# Swaps in an antibody Fv against a SecDF P1 head subdomain protein

The target is a SecDF P1 head subdomain domain-containing protein from a Phycisphaerae bacterium.

Target sequence: MRIRFILILLPLLMLGCNNSTGELFAIKPAWTMKMSGLTHYSLGNGLQIWVQESPIVTATDIKTARFVTDDLGNPAVRITLDPRGAERMSRFTEGHVSQPLAVFVDEALISAPVVTGQIGPDFLVMGLGDKSHAESFAERVGEMDLE

Starting heavy (HC) and light (LC) chains, each numbered sequentially: VH: QVQLQQSGADLVRPGASVKLSCTASGFTIRNYYIHWVKQRPEQGLEWIGRILPKNGKTKYAPKFQDKATLTADTSSNTAYLQLSSLTSEDTAVYYCGRGIKLLSWGQGTTLTVSS VL: DIVMTQSQKLMSTSVGDRVSITCKASQIVSNTLAWYQQKPGQSPKPLIYLASNRATGVPDRFTGSGSGTDFTLTINNVQSDDLADYFCLQESSDPYTFGAGTKLELK

Structure prediction before any mutation:
């Protein structure tokens, strides 16, 4: 017979009360057009997006994180995903060109970059604020015991 | 639900030390900065500093560098603020807060320093 | 240290009004500016982060705007529940620094 598992909706009632685990980092699918079942967000730059709350990747998928600056001196964090997270990101973004990804840090939406091509295991996270905030993020999600 | 539960009100004598606690539920403090803030009616809100429990690194505002000591115990999911050489100017409400954007605050601890 | 100045210490208003609370930084601050509401005996409640993003559960009648050194919290259609102290916080540079606050009260 089929393996059907959708019947576990009841636990989510209890889940909604105590399931706030605090996500350090998440990338979620997003669109610039309203779609059924998505959560609406407004960024401070006026951008409107509709977000799928199930993430593509989270902090648990991060292999390394390192502070960098781009060519213009803007602070960023270079993320390298582990193989399973990289596969999910690559497969999803292959079909998501011209639409945003929603980037969450500490459960707050910080940016919504538009996908321009398939994304591999390495990418930059921007919009963390100034240098201090970007360094803080890299320190929090990266390996602190580096020896 | 994310919560920061702070220790109860305390009355202490000048010259003593005190250790205030901030216990998290609904998340693990290890990878979050925990901030401490002092509030007095006439001096407003003052940032004391922050700690990253993962590695114990701290940052202090200069005026609190010789007054405050921040520590954390990841096994009890608790951050601490120790204040030394207490004076009447340390009478205040002390808050803890989580994360870069300080979007979660504890309920505050009232400290009274009285002779 | 970056000084955050809220020149309006007290504002009197009526239900239904529009009020604007200002916060000026002594030097350029990135968009890492936040607004908080505080009622007597309570901890600060976050309203705005990254200058203009509303925190979860904050009504859309609260809006944040500004950049650089000049920032504004606007409250449209003031409700009696909005009577509180409001203050800004800059997170651009250590030490973090708060504005002295603006008390909003009914006329």
């Amino acid at each position: 017979m089929r393996i059907r598992f959708i019947l576990i909706l009841l636990p989510l009632l209890m889940l909604g009360c105590n399931n706030s685990t605090g996500e350090l980092f998440a990338i979620k699918p997003a669109w610039t057009m309203k779609m059924s079942g998505l959560t609406h967000y407004s960024l401070g730059n006026g951008l409107q997006i509709w977000v799928q709350e199930s993430p593509i990747v989270t902090a648990t998928d991060i292999k390394t994180a390192r502070f960098v600056t781009d060519d213009l001196g803007n602070p960023a964090v270079r993320i390298t995903l582990d193989p399973r997270g990289a596969e999910r990101m690559s497969r999803f973004t292959e079909g998501h060109v011209s639409q945003p990804l929603a980037v969450f840090v500490d459960e707050a939406l910080i940016s919504a970059p538009v996908v321009t091509g398939q994304i591999g295991p390495d990418f930059l996270v921007m919009g963390l604020g100034d240098k201090s905030h970007a360094e803080s993020f890299a320190e929090r999600v990266g390996e602190m015991d580096l020896e | 639900q994310v919560q920061l539960q702070q220790s109860g009100a305390d009355l202490v004598r000048p010259g003593a030390s005190v250790k205030l606690s901030c216990t998290a539920s609904g998340f693990t403090i290890r990878n979050y900065y925990i901030h401490w803030v002092k509030q007095r009616p006439e001096q407003g809100l003052e940032w004391i500093g922050r700690i990253l429990p993962k590695n114990g690194k701290t940052k202090y505002a200069p005026k609190f560098q010789d007054k405050a000591t921040l520590t954390a115990d990841t096994s009890s999911n608790t951050a601490y603020l120790q204040l030394s050489s207490l004076t009447s100017e340390d009478t205040a409400v002390y808050y803890c807060g989580r994360g870069i954007k300080l979007l979660s605050w504890g309920q505050g601890t009232t400290l009274t320093v009285s002779s | 240290d970056i000084v955050m100045t809220q020149s309006q210490k007290l504002m009197s208003t009526s239900v239904g009004d529009r009020v604007s609370i200002t916060c000026k930084a002594s030097q350029i601050v990135s968009n890492t500016l936040a607004w908080y509401q505080q009622k007597p005996g309570q901890s600060p409640k976050p309203l705005i982060y990254l200058a203009s993003n509303r925190a979860t559960g904050v009504p859309d009648r609260f809006t944040g705007s500004g950049s650089g050194t000049d920032f504004t919290l606007t409250i449209n259609n003031v409700q009696s529940d909005d009577l509180a102290d409001y203050f800004c916080l800059q997170e651009s540079s250590d030490p973090y620094t708060f504005g002295a606050g603006t008390k909003l009260e009914l006329k």

All structures and effects on binding described here are computed predictions, not laboratory measurements.

## LC T32P

What does proline do at LC Thr32, in CDR-L1?

The swap is predicted to weaken binding, so the starting design remains the parent, the design on which the next step builds. Neither version is placed reliably on the target, so contacts cannot explain the difference.

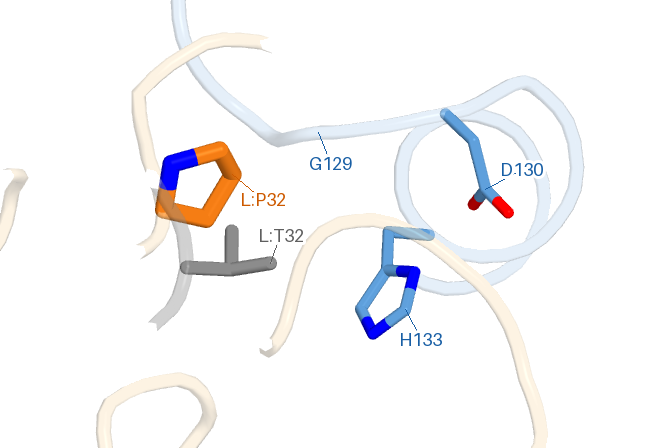
LC T32P, with the old side chain gray, the new one orange, and target Gly129, Asp130 and His133 blue. Here and below, any dashes link polar atoms that lie close in one sampled model; the text goes by what most predictions agree on, which may be fewer bonds.

## HC Y32M

How does methionine fare in place of HC Tyr32, in CDR-H1?

It ranks higher and is carried forward. The complex now has a well-defined arrangement, with HC Met32 against target Glu23, Leu24 and Asp106. A flexible side chain may fit there more easily than a rigid ring, though tyrosine has no dependable contacts to compare.

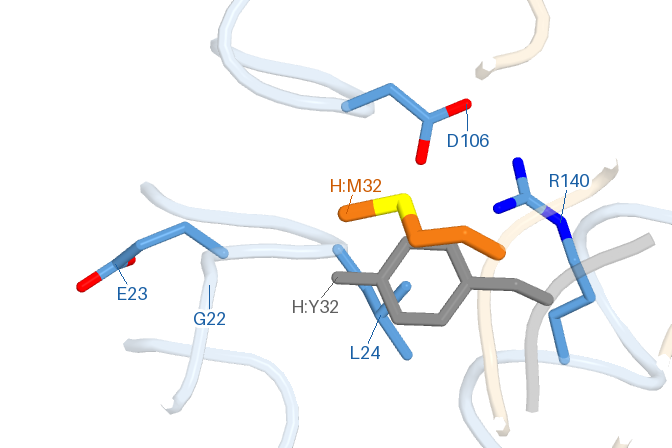
HC Y32M beside target Glu23, Leu24, Asp106 and Arg140.

## LC Y96N

What happens when LC Tyr96, in CDR-L3, becomes asparagine?

Computed binding goes down, and tyrosine stays. In the parent it rests against target His133 and hydrogen-bonds to it, while the variant's placement is uncertain. Asparagine can form hydrogen bonds too, but probably lacks the reach.

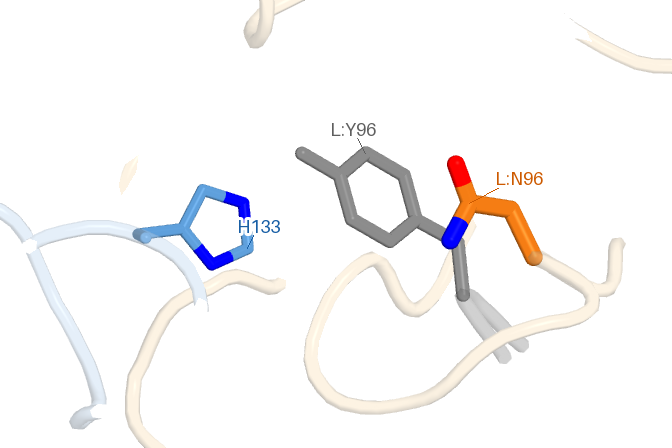
LC Y96N near target His133.

## LC Y96L

And what about leucine at the same position?

This also ranks lower and is dropped. The antibody again has no settled position. Leucine offers nonpolar bulk without a ring or hydroxyl, so both results suggest that target His133 favors tyrosine's combination of flat surface and polar tip.

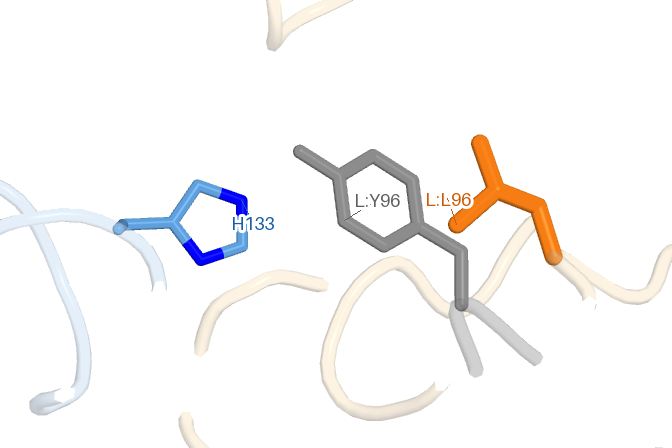
LC Y96L near target His133.

## LC D94G

What follows from turning LC Asp94, in CDR-L3, into glycine?

The variant is predicted to bind worse, so the parent stands. Aspartate only grazes target Ser132 and His133, yet without it the docking becomes unreliable. Such faint contacts explain little, although glycine may loosen the loop.

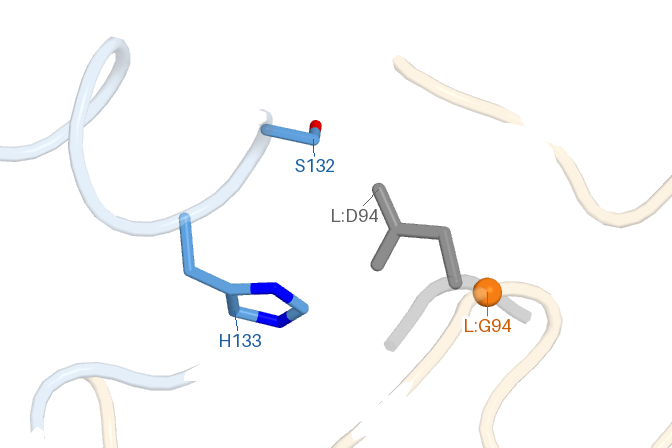
LC D94G overlaid on the parent's pose, with target Ser132 and His133.

## HC N31A, Y33H and I100Y

How do HC N31A and Y33H, in CDR-H1, combine with HC I100Y, in CDR-H3?

Together they are predicted to strengthen binding, and all three enter the parent. HC Ala31 keeps asparagine's contact with target Leu24 and its backbone hydrogen bond to target Arg140. HC His33 still meets Arg140 but gives up tyrosine's packing and hydrogen bond with target Ser136.

HC Tyr100 retains isoleucine's contact with target His133 and its backbone bond to target Asp106. It also lies against target Val105, Asp106 and Leu128 and hydrogen-bonds to the Leu128 backbone. Elsewhere, LC Thr32 gains contact with target His133. The larger ring plausibly fills a partly nonpolar patch, but no swap is tested alone, so none can take the credit.

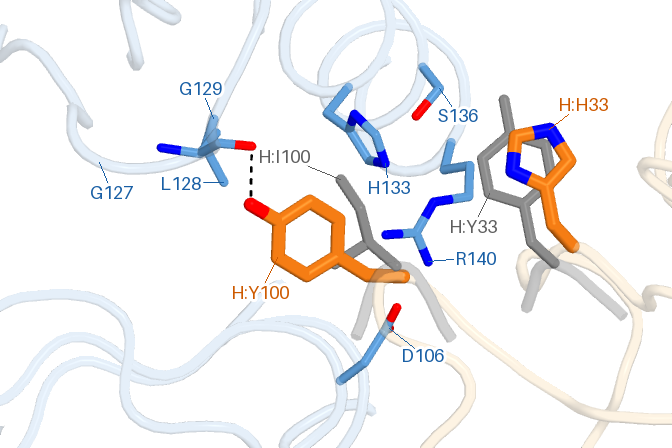
HC I100Y and Y33H among target Asp106, Leu128, His133, Ser136 and Arg140.

## LC E91M

What is the effect of methionine at LC Glu91, in CDR-L3?

Computed binding drops steeply, and glutamate is retained. Either residue bonds to target His133 through its own backbone. The losses lie in the other chain: the backbone hydrogen bonds from HC Ala31 to target Arg140 and from HC Tyr100 to target Asp106. Glutamate may therefore help position the loops indirectly.

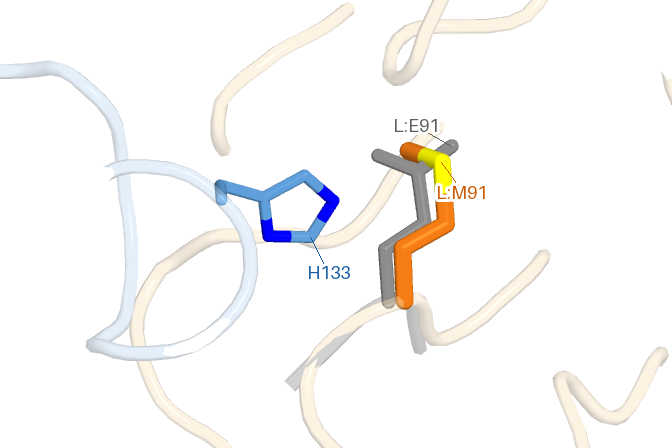
LC E91M next to target His133.

## HC L52S, HC K57R and LC Y49W

What comes of joining HC L52S and K57R, in CDR-H2, with the framework swap LC Y49W?

The trio ranks far lower and is discarded. In the parent, HC Leu52 leans on target Glu139 and Arg140, and HC Lys57 forms a salt bridge with that glutamate. LC Tyr49 covers target Ala108 and Leu109 and hydrogen-bonds to the latter's backbone.

The variant cannot be placed with confidence. Arginine keeps the charge, but serine sheds nonpolar surface and tryptophan adds bulk while losing the hydroxyl. Any of the three could be responsible.

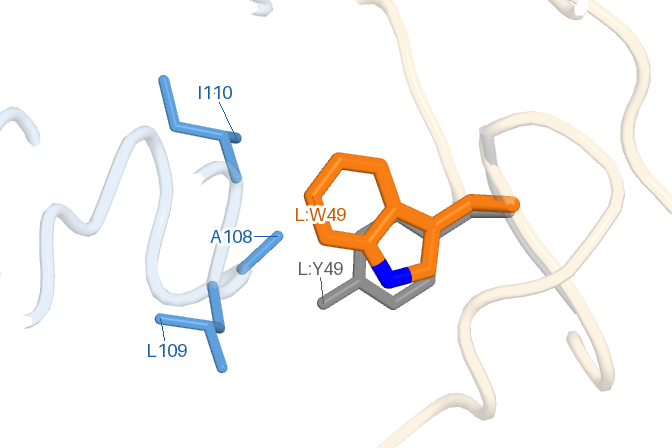
LC Y49W overlaid on the parent's pose, with target Ala108, Leu109 and Ile110.

## LC E91L

How does leucine compare with glutamate at LC position 91?

It is predicted to bind much worse and is not kept. The parent's backbone bond to target His133 gives way to an uncertain complex. With both methionine and leucine faring badly, this position seems to need glutamate's charge or polarity.

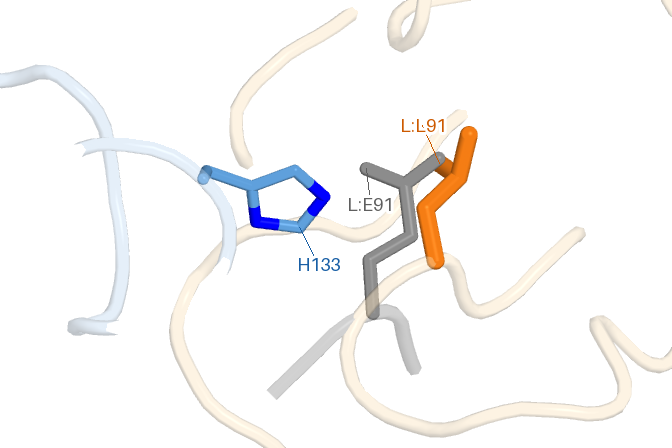
LC E91L next to target His133.

## HC Y100N, HC L103Y and LC L50Q

Where does a step with HC Y100N and L103Y, in CDR-H3, plus LC L50Q, in CDR-L2, lead?

Computed binding goes down sharply, leaving the parent unchanged. There, HC Tyr100 sits among target Val105, Asp106, Leu128 and His133, HC Leu103 touches target Ala108, and LC Leu50 touches target Ile110. No dependable arrangement emerges for the variant. The polar amides may suit these largely nonpolar surfaces poorly, but their effects cannot be separated from that of the new tyrosine.

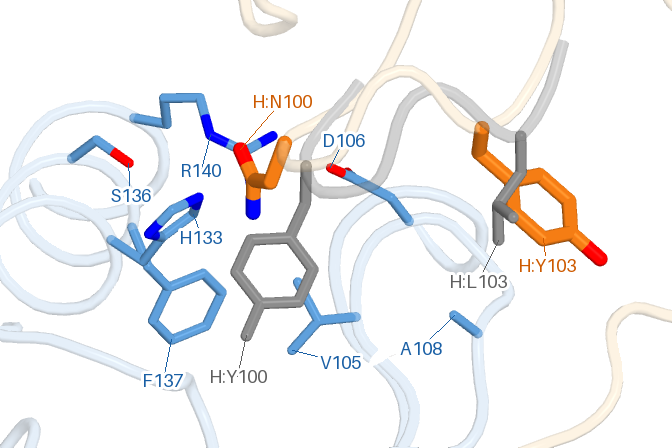
HC Y100N and L103Y overlaid on the parent's pose, with target Val105, Asp106, Ala108 and His133.

## HC L52F, LC T32I and LC N53H

What if HC L52F in CDR-H2, LC T32I in CDR-L1 and LC N53H in CDR-L2 arrive together?

They are predicted to weaken binding greatly, and none is adopted. The parent sets HC Leu52 against target Glu139 and Arg140, and LC Thr32 against target Gly129 and His133. LC Asn53 hydrogen-bonds to the backbones of target Gly44 and Leu109. Each replacement is larger, so crowding is plausible, but the variant's placement is too uncertain to show where.

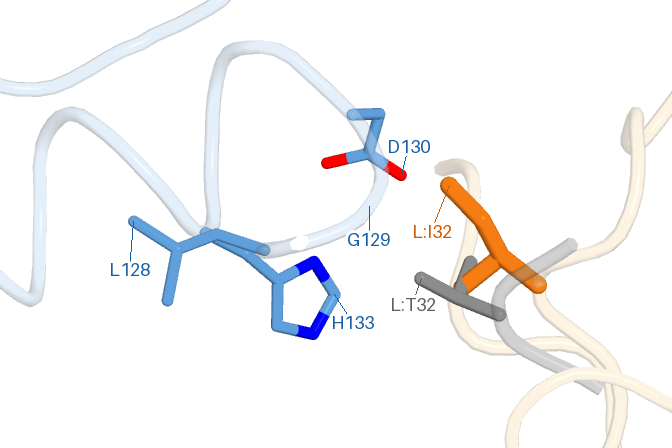
LC T32I overlaid on the parent's pose, with target Leu128, Gly129, Asp130 and His133.

## HC K101L

What does exchanging HC Lys101, in CDR-H3, for leucine do?

The design ranks far higher and becomes the parent. Lysine just brushes target His133, and leucine just brushes target Ala108. Some packing even disappears: HC Tyr100 with target Asp106, HC Leu103 with target Ala108, and LC Thr32 with target Gly129. The contacts do not explain the gain. Leucine may steady the loop or avoid the cost of partly burying a charge.

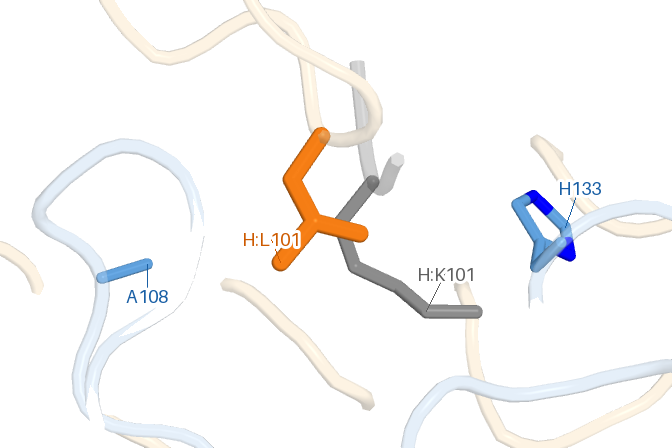
HC K101L with target Ala108 and His133.

## HC L52P

How does CDR-H2 respond to proline at HC Leu52?

Computed binding falls a long way, so leucine stays. It lies against target Arg140, whereas proline makes no consistent contact. Nearby, HC Lys54 loses its hydrogen bond to the target Arg140 backbone and HC Asn55 its bond to target Glu139, suggesting that proline reshapes the loop. HC Phe27 also leaves target Glu23. A new bond from HC Tyr100 to the target Gly129 backbone, and contact between LC Tyr96 and target His133, do not compensate.

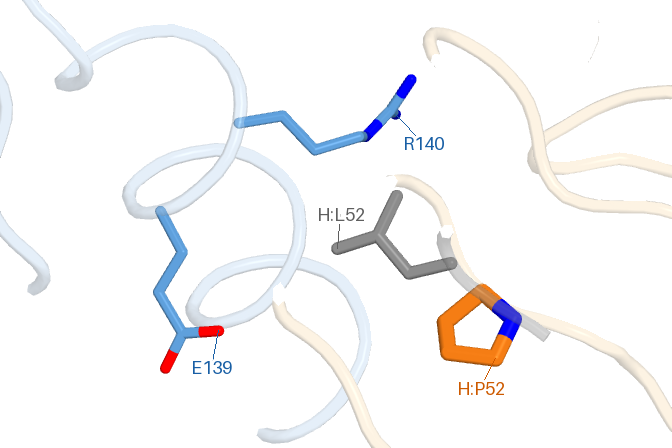
HC L52P beside target Glu139 and Arg140.

## HC T28E

What happens with glutamate at HC Thr28, in CDR-H1?

The swap ranks lower and is left out. Threonine skims target Cys17, Asn18 and Glu23, while glutamate only skims target Ser20. Neighboring HC Phe27 loses its contact with target Glu23, perhaps because the two acidic side chains repel.

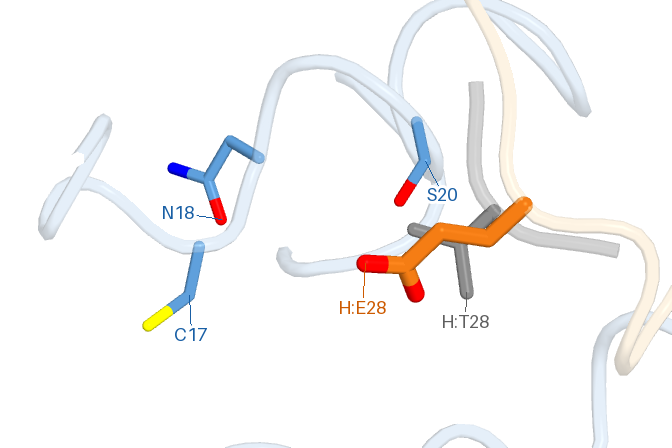
HC T28E near target Cys17, Asn18 and Ser20.

## The design with HC N31A, Y32M, Y33H, I100Y and K101L

The best design carries these five swaps and an unchanged LC. It ranks far higher than the start, with a confidently modelled interface.

Its sequence: VH: QVQLQQSGADLVRPGASVKLSCTASGFTIRAMHIHWVKQRPEQGLEWIGRILPKNGKTKYAPKFQDKATLTADTSSNTAYLQLSSLTSEDTAVYYCGRGYLLLSWGQGTTLTVSS VL: DIVMTQSQKLMSTSVGDRVSITCKASQIVSNTLAWYQQKPGQSPKPLIYLASNRATGVPDRFTGSGSGTDFTLTINNVQSDDLADYFCLQESSDPYTFGAGTKLELK

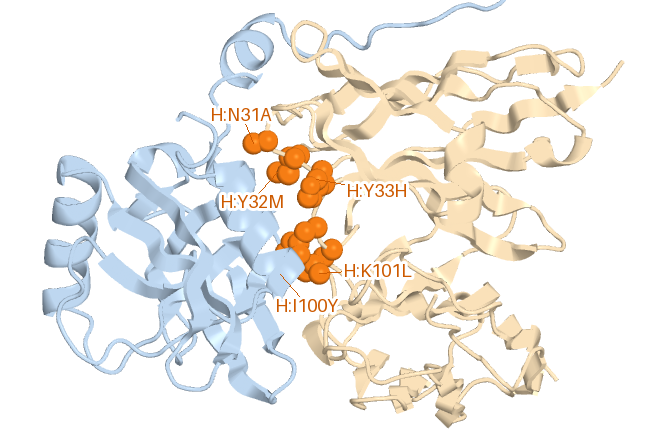
The whole complex, with the target pale blue, the binder pale orange and the swapped side chains as orange spheres.

What does this target want from a binder?

In CDR-H3, the predictions favor tyrosine at HC 100, against target Val105, Ile110, Leu128 and His133, although it is only ever changed alongside other swaps. The clearest individual preferences are leucine over lysine at HC 101, and flexible methionine at HC 32, against target Glu23, Leu24 and Asp106.

Around these, the modelled interface uses positive side chains at HC Lys57 and Arg98 to pair with target Glu139 and Glu107, respectively. HC Leu52 supplies nonpolar contact with target Arg140, beside hydrogen bonds from HC Lys54 and Asn55. Aromatic LC Tyr49, nonpolar LC Leu50 and polar LC Asn53 engage the target strand from Ala108 to Ile110.

The predictions also favor keeping LC Glu91, Asp94 and Tyr96. They disfavor nonpolar replacements at LC 91, glycine at LC 94, smaller side chains at LC 96, proline at HC 52 or LC 32, and glutamate at HC 28.